# Reading an antibody interface with lipoate–protein ligase

The target is lipoate–protein ligase from Methanomassiliicoccales: MERRVRVAGGKTLVLDVDCQGEEVVRIRISGDFFFYPEEGLAKLESFLVEEKVWKANDPGAIIADYLSENDLRAVGFGPSDLAFLLRGSKC

The starting antibody Fv, with its heavy chain (HC) and light chain (LC) each numbered sequentially: VH: QITLKESGPTLVKPTQTLTLTCTVSGFSLTSYHVNWIRQPPGKALEWLGVIGEEGLELYNAAFMSRLTITKDNSKNQVVLTMNNMDPVDTATYYCARQSPENNLYPFDYWGQGTLVTVSS VL: DIQMTQSPSSLSASVGDRVTITCKASQDIDNYLAWYQQKPGKAPKLLIYDASTRATGVPDRFSGSGYGTDFTFTISSLQPEDIATYFCQQDEDPVTTFGQGTKLEIK

Predicted complex (target, then binder):
Amino acid sequence: MERRVRVAGGKTLVLDVDCQGEEVVRIRISGDFFFYPEEGLAKLESFLVEEKVWKANDPGAIIADYLSENDLRAVGFGPSDLAFLLRGSKC
Amino acid sequence: QITLKESGPTLVKPTQTLTLTCTVSGFSLTSYHVNWIRQPPGKALEWLGVIGEEGLELYNAAFMSRLTITKDNSKNQVVLTMNNMDPVDTATYYCARQSPENNLYPFDYWGQGTLVTVSS
Amino acid sequence: DIQMTQSPSSLSASVGDRVTITCKASQDIDNYLAWYQQKPGKAPKLLIYDASTRATGVPDRFSGSGYGTDFTFTISSLQPEDIATYFCQQDEDPVTTFGQGTKLEIK
């Protein structure tokens, strides 16, 4: 499944969700944004799948805490909008 | 209180562009999503799209080629722009607040709605 | 998109009757299901969210239940002011969808 959305400044964010049967096995976040350090994006993507963050009670807070605890920064999207977009992460 | 109010009512001709402004009060556009929904006379609700608290825009695929939602947080305004209007687009248009709290996304407050008529 | 199918499309009942409306989702939506009341000429009003939680100020006679694909909305004792169309909505997906509505009449 691919979801393409616009963000502030006319930029694009793309969320790709890969499934094996009914299980989400991979989430990819791409588009017009900066992520620091760059290698941390793959770790965030893995964390989202491993912890099934989209099913949590407050996914936005979980994402924000993960970024802070691991010294990660995103410019171009925020934790709350990402959490909202992830809500449809189903097969 | 929490209020949302759509501009209008509006009469447009086929092929013209519709612009609707939703003015909100009692909450911040930086803390809540705002959705646009329409209801053709006697028919079901159709979701058009949402603008997120951080500026994410998501649209119904059936409308995304001619639909734009924008906002101005400081003016408490959310604007719907819909190009190339057709008589089948005649409907009551609503804006509605969506709470992101506690994994809950209900449309808890709605505007009163505004009639948009598309007629030659 | 997730399709939401309501039954029945219309319903006529007497004051004091128990009224039941169902909503079926085309795929599993856990409990992310809301019910709205729309009186003639007015905007929808949220009654129930998370399948079973009443919104603030909603009378106890309104209730909801269900999980997965099959959901039920109940009015335990119908009142004259309950004349309305009732809609379900899934919000499990950001691309939210509504049921076609159930028109409730008093007779």

All structures and effects of sequence changes here are inferred from computer predictions, not measured.

## The CDR-L3 and CDR-H2 loops

Is predicted binding gained or reduced with LC Glu92Tyr? Neither; it is about the same. In CDR-L3, the glutamate forms a salt bridge with target Lys90. Tyrosine gives that up, but rests against target Gly88 and Lys90 and makes a backbone hydrogen bond with the glycine. The new contacts seem to offset the lost charge pair, and the starting design remains the baseline.

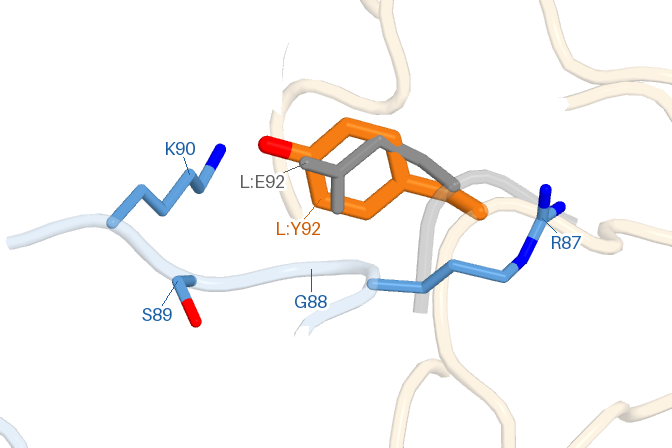
LC Glu92Tyr beside target Arg87, Gly88, Ser89 and Lys90, with the old side chain in gray, the new one in orange and target residues in blue. Only one of the repeated predictions is pictured each time, with dashes for its possible hydrogen bonds; a bond that most other predictions lack is treated as absent in the text.

In which direction would you expect HC Glu53Pro to shift affinity? Upward; affinity is predicted to rise. This CDR-H2 residue loses its hydrogen bond to target Ser80 but still leans on it. Nearby, HC His33 gains a hydrogen bond to target Asp81, and HC Glu54 gains one to target Ser80. Proline may hold the loop in a useful shape, and removing a negative charge near the target's aspartate may also help. The change joins the baseline.

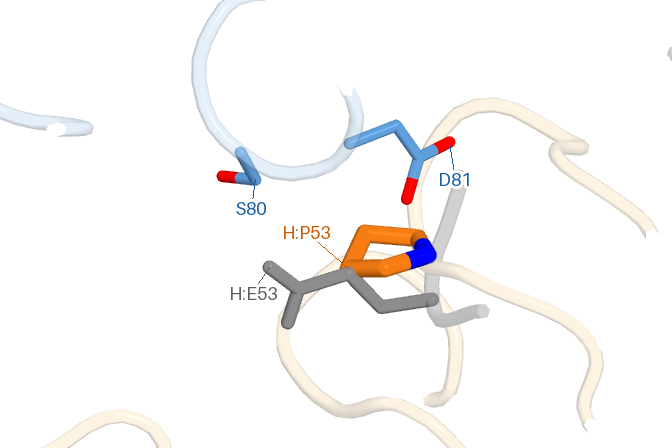
HC Glu53Pro beside target Ser80 and Asp81.

Does LC Asp91Thr give the target a stronger predicted partner than the baseline? No, an equivalent one. This CDR-L3 position hydrogen-bonds to target Arg87 through its backbone, which threonine supplies just as aspartate does. The baseline stays as it is.

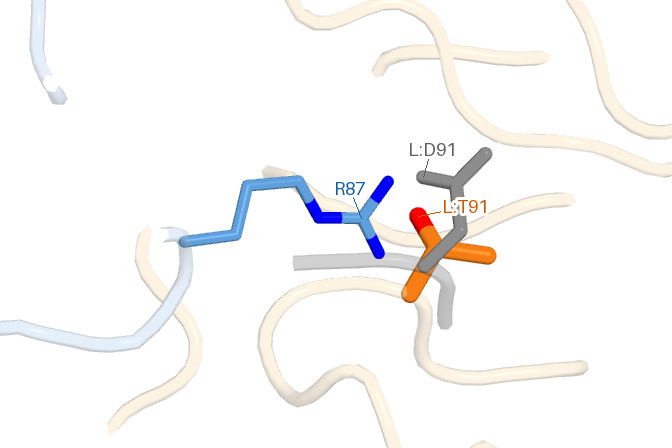
LC Asp91Thr beside target Arg87.

Is modelled binding gained or reduced with HC Glu54Asp? Reduced. The glutamate lies against target Gly78, Ser80 and Asp81 at the start of a helix, where exposed backbone NH groups typically welcome a carboxylate. Aspartate keeps the hydrogen bonds to that backbone, but loses the packing and side-chain hydrogen bond with target Ser80. Farther away, the salt bridge between LC Glu92 and target Lys90 also disappears. Since the charge is unchanged, shorter reach is the likely problem, and HC Glu54 stays.

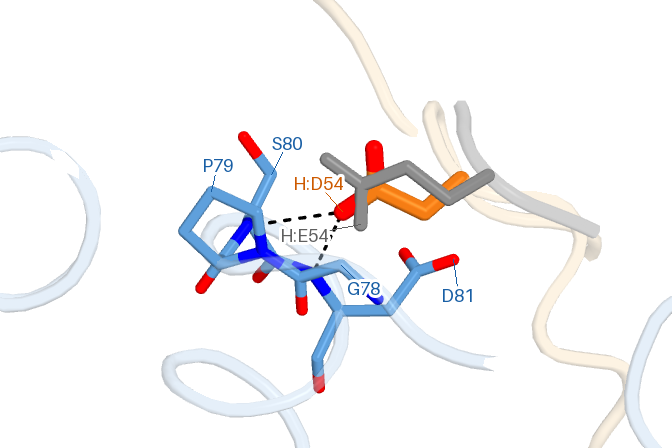
HC Glu54Asp beside target Gly78, Pro79, Ser80 and Asp81.

Which way does LC Asp91Thr/Glu92Tyr move predicted affinity? Upward. LC Thr91 keeps the backbone hydrogen bond to target Arg87, while LC Tyr92 exchanges the salt bridge for packing against target Gly88 and Lys90. LC Asp28 loses its backbone hydrogen bond to that lysine.

Neither change helps in its earlier step alone, although the tyrosine step comes before HC Pro53 is in place. The loop may benefit from shedding both neighboring acids, but the contacts do not settle the reason. Both changes are carried forward.

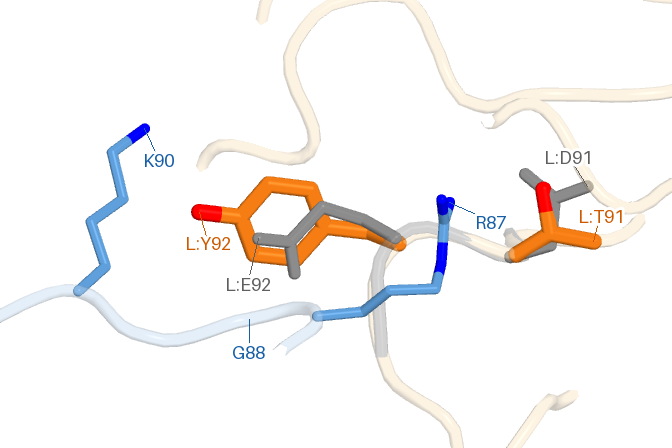
LC Asp91Thr/Glu92Tyr beside target Arg87, Gly88 and Lys90.

## The heavy chain against the target's helix and strand

Is HC Val50Ile expected to make a stronger partner than the baseline? No, a weaker one. Both side chains touch target Phe84 from CDR-H2, but with isoleucine, a salt bridge that the baseline makes between HC Glu57 and target Arg6 is lost. The extra carbon may crowd an already filled space and nudge the loop. Valine is retained.

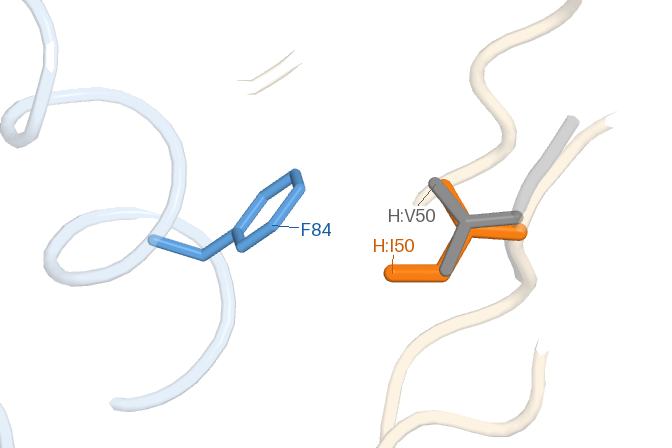
HC Val50Ile beside target Phe84.

Is computed binding gained or reduced with HC Glu57Trp/Asn102Val? Greatly reduced. HC Glu57 holds target Arg6 through a backbone hydrogen bond, packing and a salt bridge. Tryptophan leaves that strand residue for target Gly9 and Gly10, while HC Pro53 loses its packing and HC Glu54 its hydrogen bonds with target Ser80.

In CDR-H3, HC Asn102 only grazes target Asn57, and valine makes no lasting contact. A displaced CDR-H2 therefore looks plausible, though this step cannot separate the two changes. Neither is kept.

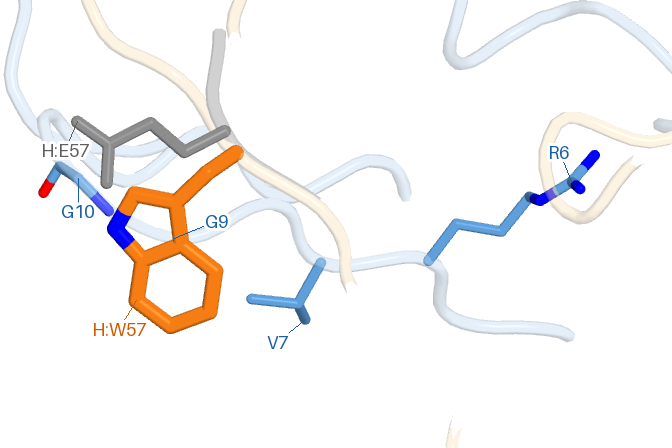
HC Glu57Trp beside target Arg6, Val7, Gly9 and Gly10.

In which direction does HC Leu56Val shift affinity? Neither; it is predicted to stay about level. Leucine fits between strand and helix, touching target Val5, Asp81, Phe84 and Leu85. Valine keeps most of this, exchanging target Phe84 for Phe77. Other contacts shuffle: HC Leu58 gains packing against target Arg3, for example, while HC Glu57 loses its salt bridge. The patch seems to tolerate a smaller hydrophobic residue, but the baseline keeps leucine.

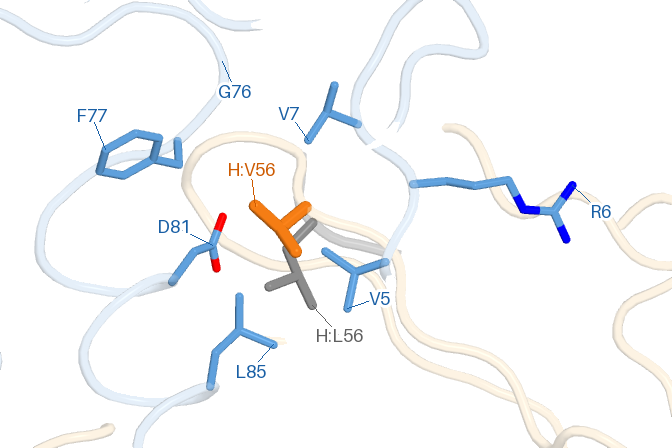
HC Leu56Val among target Val5, Phe77, Asp81 and Leu85.

Does HC Glu54Thr/Asn103Tyr offer the target a stronger partner? No, it is predicted to be a far weaker one. In the baseline, HC Glu54 grips the start of the helix. HC Asn103, in CDR-H3, hydrogen-bonds to target Ala56, Asn57 and Arg87 and rests on target Pro59. The variant cannot be placed reliably on the target, so its contacts are unknown. Threonine may be too short for the first site, or tyrosine too bulky for the second. Both are dropped.

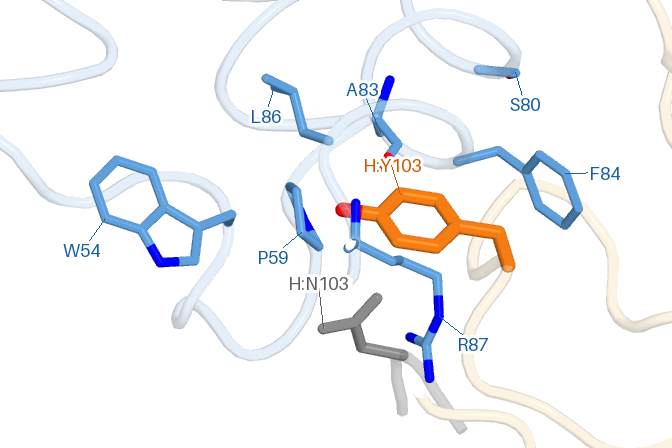
HC Asn103Tyr, overlaid on the baseline pose, near target Trp54, Pro59, Phe84 and Arg87.

Is predicted binding gained or reduced with HC Gly52Glu/Asn103Asp? Sharply reduced, and no dependable bound arrangement emerges. HC Gly52 sits just within reach of target Asp81, so glutamate could bring both crowding and charge repulsion. Aspartate at HC 103 resembles asparagine in shape but lacks its side-chain hydrogen-bond donor. Either change could be responsible, and the baseline stands.

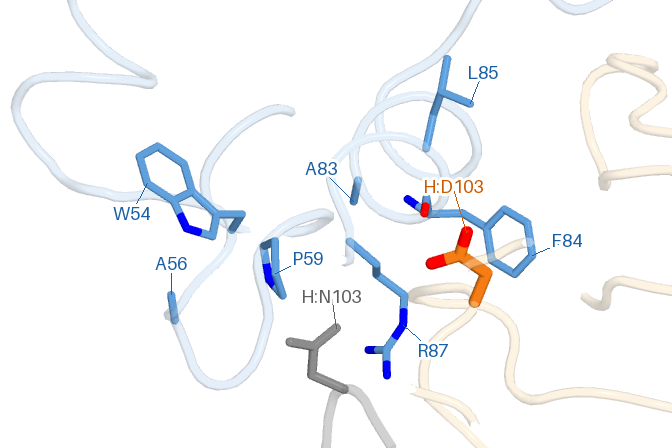
HC Asn103Asp, overlaid on the baseline pose, near target Trp54, Ala56, Pro59 and Arg87.

Which way would you expect HC Gly52Asn/LC Tyr92Glu to move affinity? Downward; predicted affinity falls steeply, and the binding geometry becomes uncertain. The light-chain change removes the ring that lies against target Gly88 and Lys90, but earlier designs dock with glutamate there. That casts suspicion on adding a side chain at HC 52, where the loop may need glycine's small size or flexibility. No step tests that position alone, however. Neither change is adopted.

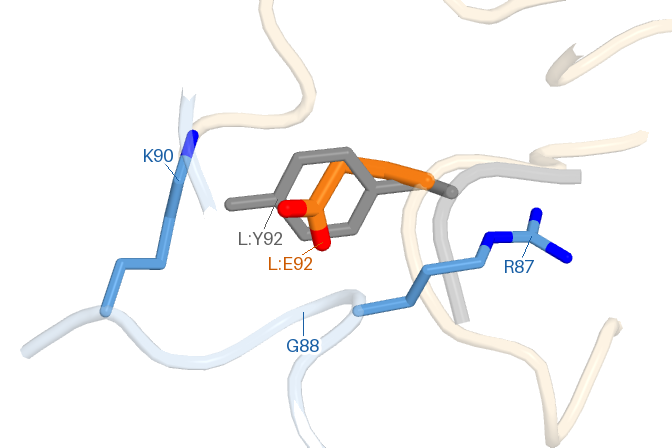
LC Tyr92Glu beside target Arg87, Gly88 and Lys90.

Does HC Leu56Asp make a stronger modelled partner than the baseline? No, a much weaker one, with no trustworthy placement on the target. In leucine's position, aspartate would bury a charge among target Val5, Phe84 and Leu85, right beside the negative target Asp81. Together with the tolerated valine, this suggests that hydrophobic character matters more here than exact size. Leucine stays.

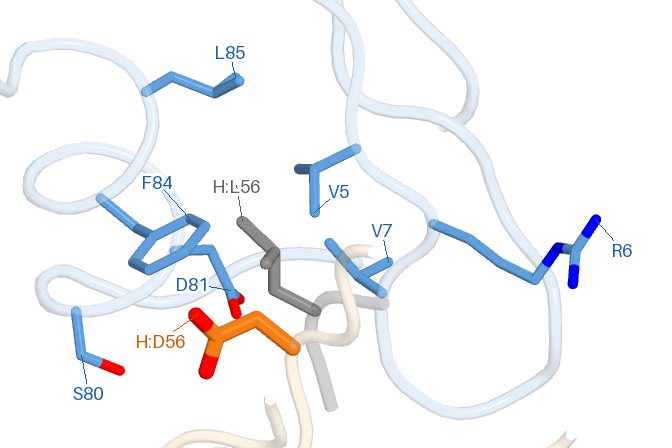
HC Leu56Asp among target Val5, Asp81, Phe84 and Leu85.

## The light-chain loops and their CDR-H2 neighbors

Is predicted binding gained or reduced with LC Tyr92Gln? Gained. Glutamine gives up tyrosine's contacts with target Gly88, still lies along target Lys90, and adds a hydrogen bond to the backbone of target Arg87. LC Asp28 also settles against the lysine. A flexible, neutral amide may suit this end of the helix because it can donate a hydrogen bond to an exposed carbonyl, which glutamate cannot. LC Gln92 enters the baseline.

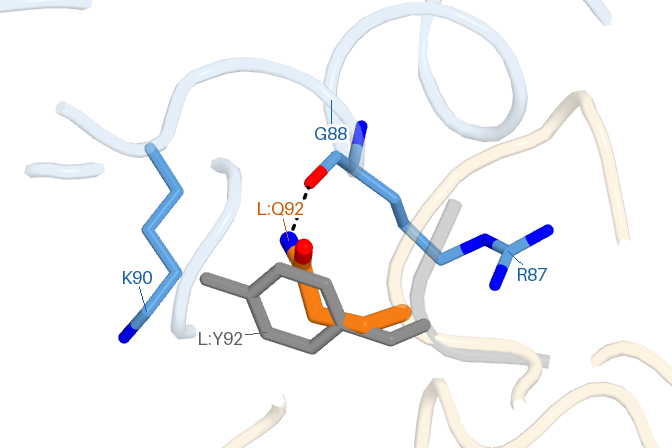
LC Tyr92Gln beside target Arg87, Gly88 and Lys90.

In which direction does HC Glu54Ser/LC Gln92Asp shift computed affinity? Downward, by a wide margin. Serine replaces glutamate's network at the start of the helix with just a hydrogen bond to target Asp81. HC His33 and HC Gly55 lose their bonds to that residue, and HC Pro53 comes away from target Ser80.

LC Asp92 forms a salt bridge with target Lys90 but forfeits the bond to the backbone of target Arg87. Both ends of the helix are affected, so neither change can take all the blame. The baseline is unchanged.

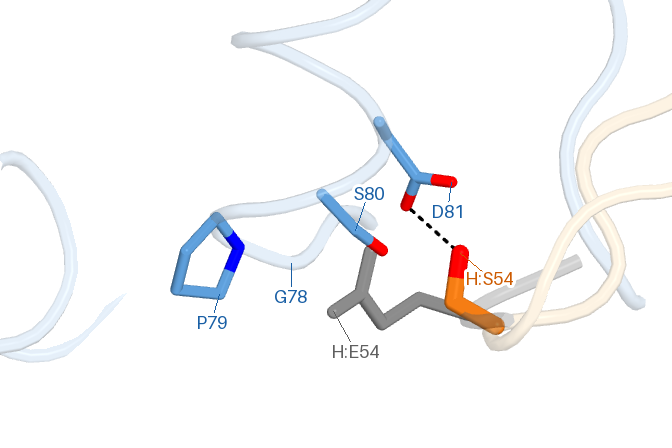
HC Glu54Ser beside target Gly78, Pro79, Ser80 and Asp81.

Is LC Asn31Ser predicted to give the target a stronger partner? Yes, a stronger one. Neither asparagine nor serine at this CDR-L1 position makes a persistent contact with the target, so the contacts do not explain the gain. An indirect effect on the loop carrying LC Asp28 and LC Asp30 is possible. Serine is carried forward.

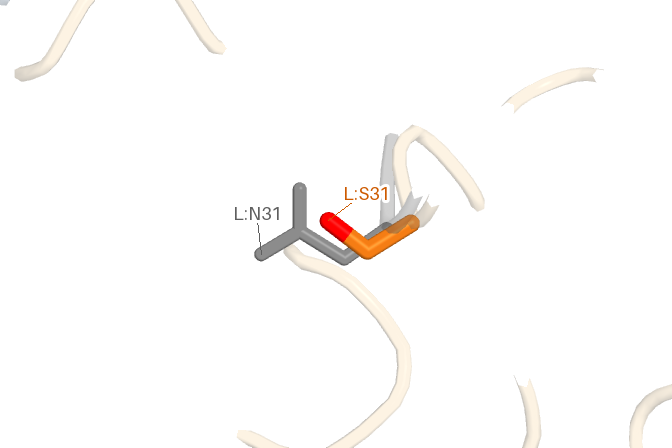
LC Asn31Ser, with no target residue close enough to be drawn.

Is modelled binding gained or reduced with HC Leu58Ile/LC Pro94Gly? Reduced. HC Leu58 only brushes target Arg3 and Val5, and isoleucine sits more closely against target Val5 and Phe84. In CDR-L3, however, proline nestles against target Arg3, Phe84 and Leu85, whereas glycine scarcely reaches the phenylalanine.

LC Asp28 gains a backbone hydrogen bond to target Lys90, but LC Gln92 loses its contacts and HC Asn103 no longer leans on target Arg87. Losing proline's surface and stiffness may outweigh the added packing, though the changes are not tested separately. Neither is kept.

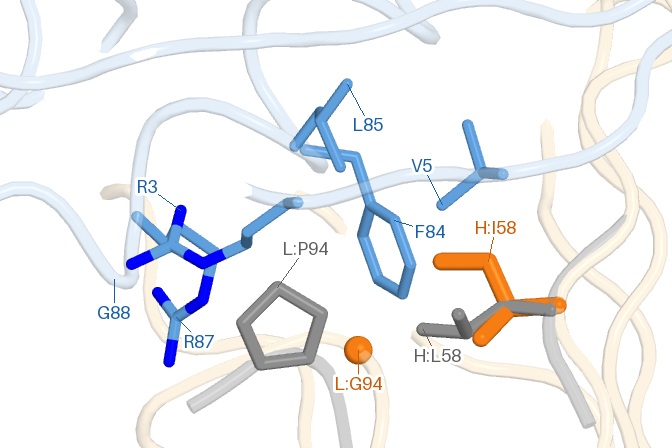
HC Leu58Ile/LC Pro94Gly near target Arg3, Val5, Phe84 and Leu85.

## The whole interface

The best design of the series carries HC Glu53Pro and LC Asn31Ser/Asp91Thr/Glu92Gln, and is predicted to bind far better than the start.

Its sequence is: VH: QITLKESGPTLVKPTQTLTLTCTVSGFSLTSYHVNWIRQPPGKALEWLGVIGPEGLELYNAAFMSRLTITKDNSKNQVVLTMNNMDPVDTATYYCARQSPENNLYPFDYWGQGTLVTVSS VL: DIQMTQSPSSLSASVGDRVTITCKASQDIDSYLAWYQQKPGKAPKLLIYDASTRATGVPDRFSGSGYGTDFTFTISSLQPEDIATYFCQQTQDPVTTFGQGTKLEIK

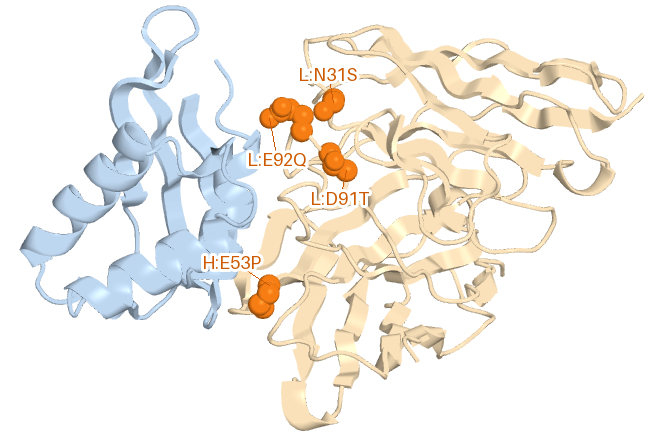
The final complex, with the target in pale blue, the binder in pale orange and the side chains that differ from the start as orange spheres.

The predictions favor a binder that covers the hydrophobic patch of target Val5, Phe84 and Leu85 and hydrogen-bonds to both ends of the helix running through it. HC 56 needs a hydrophobic side chain, with leucine and valine about equal, while HC 50 prefers valine to isoleucine. HC His33, HC Tyr105 and LC Pro94 help enclose target Phe84.

At the start of the helix, the favored residues are proline at HC 53 and the long reach of glutamate at HC 54. At the other end, they are the neutral, polar LC Thr91 and LC Gln92, while serine at LC 31 helps for reasons that remain unclear. Around the rim, HC Glu57 pairs with the backbone of target Arg6, and HC Asn103 bonds to the backbone around target Ala56. LC Asp30 and LC Asp93 form salt bridges with target Lys90 and Arg3, respectively, though no step varies them.

The predictions argue most directly against an acid at HC 56, a shorter side chain at HC 54 and extra bulk at HC 50. On the less certain evidence of paired changes, they also discourage replacing glycine at HC 52, placing a large aromatic at HC 57, giving up the amide at HC 103, or removing the proline ring at LC 94.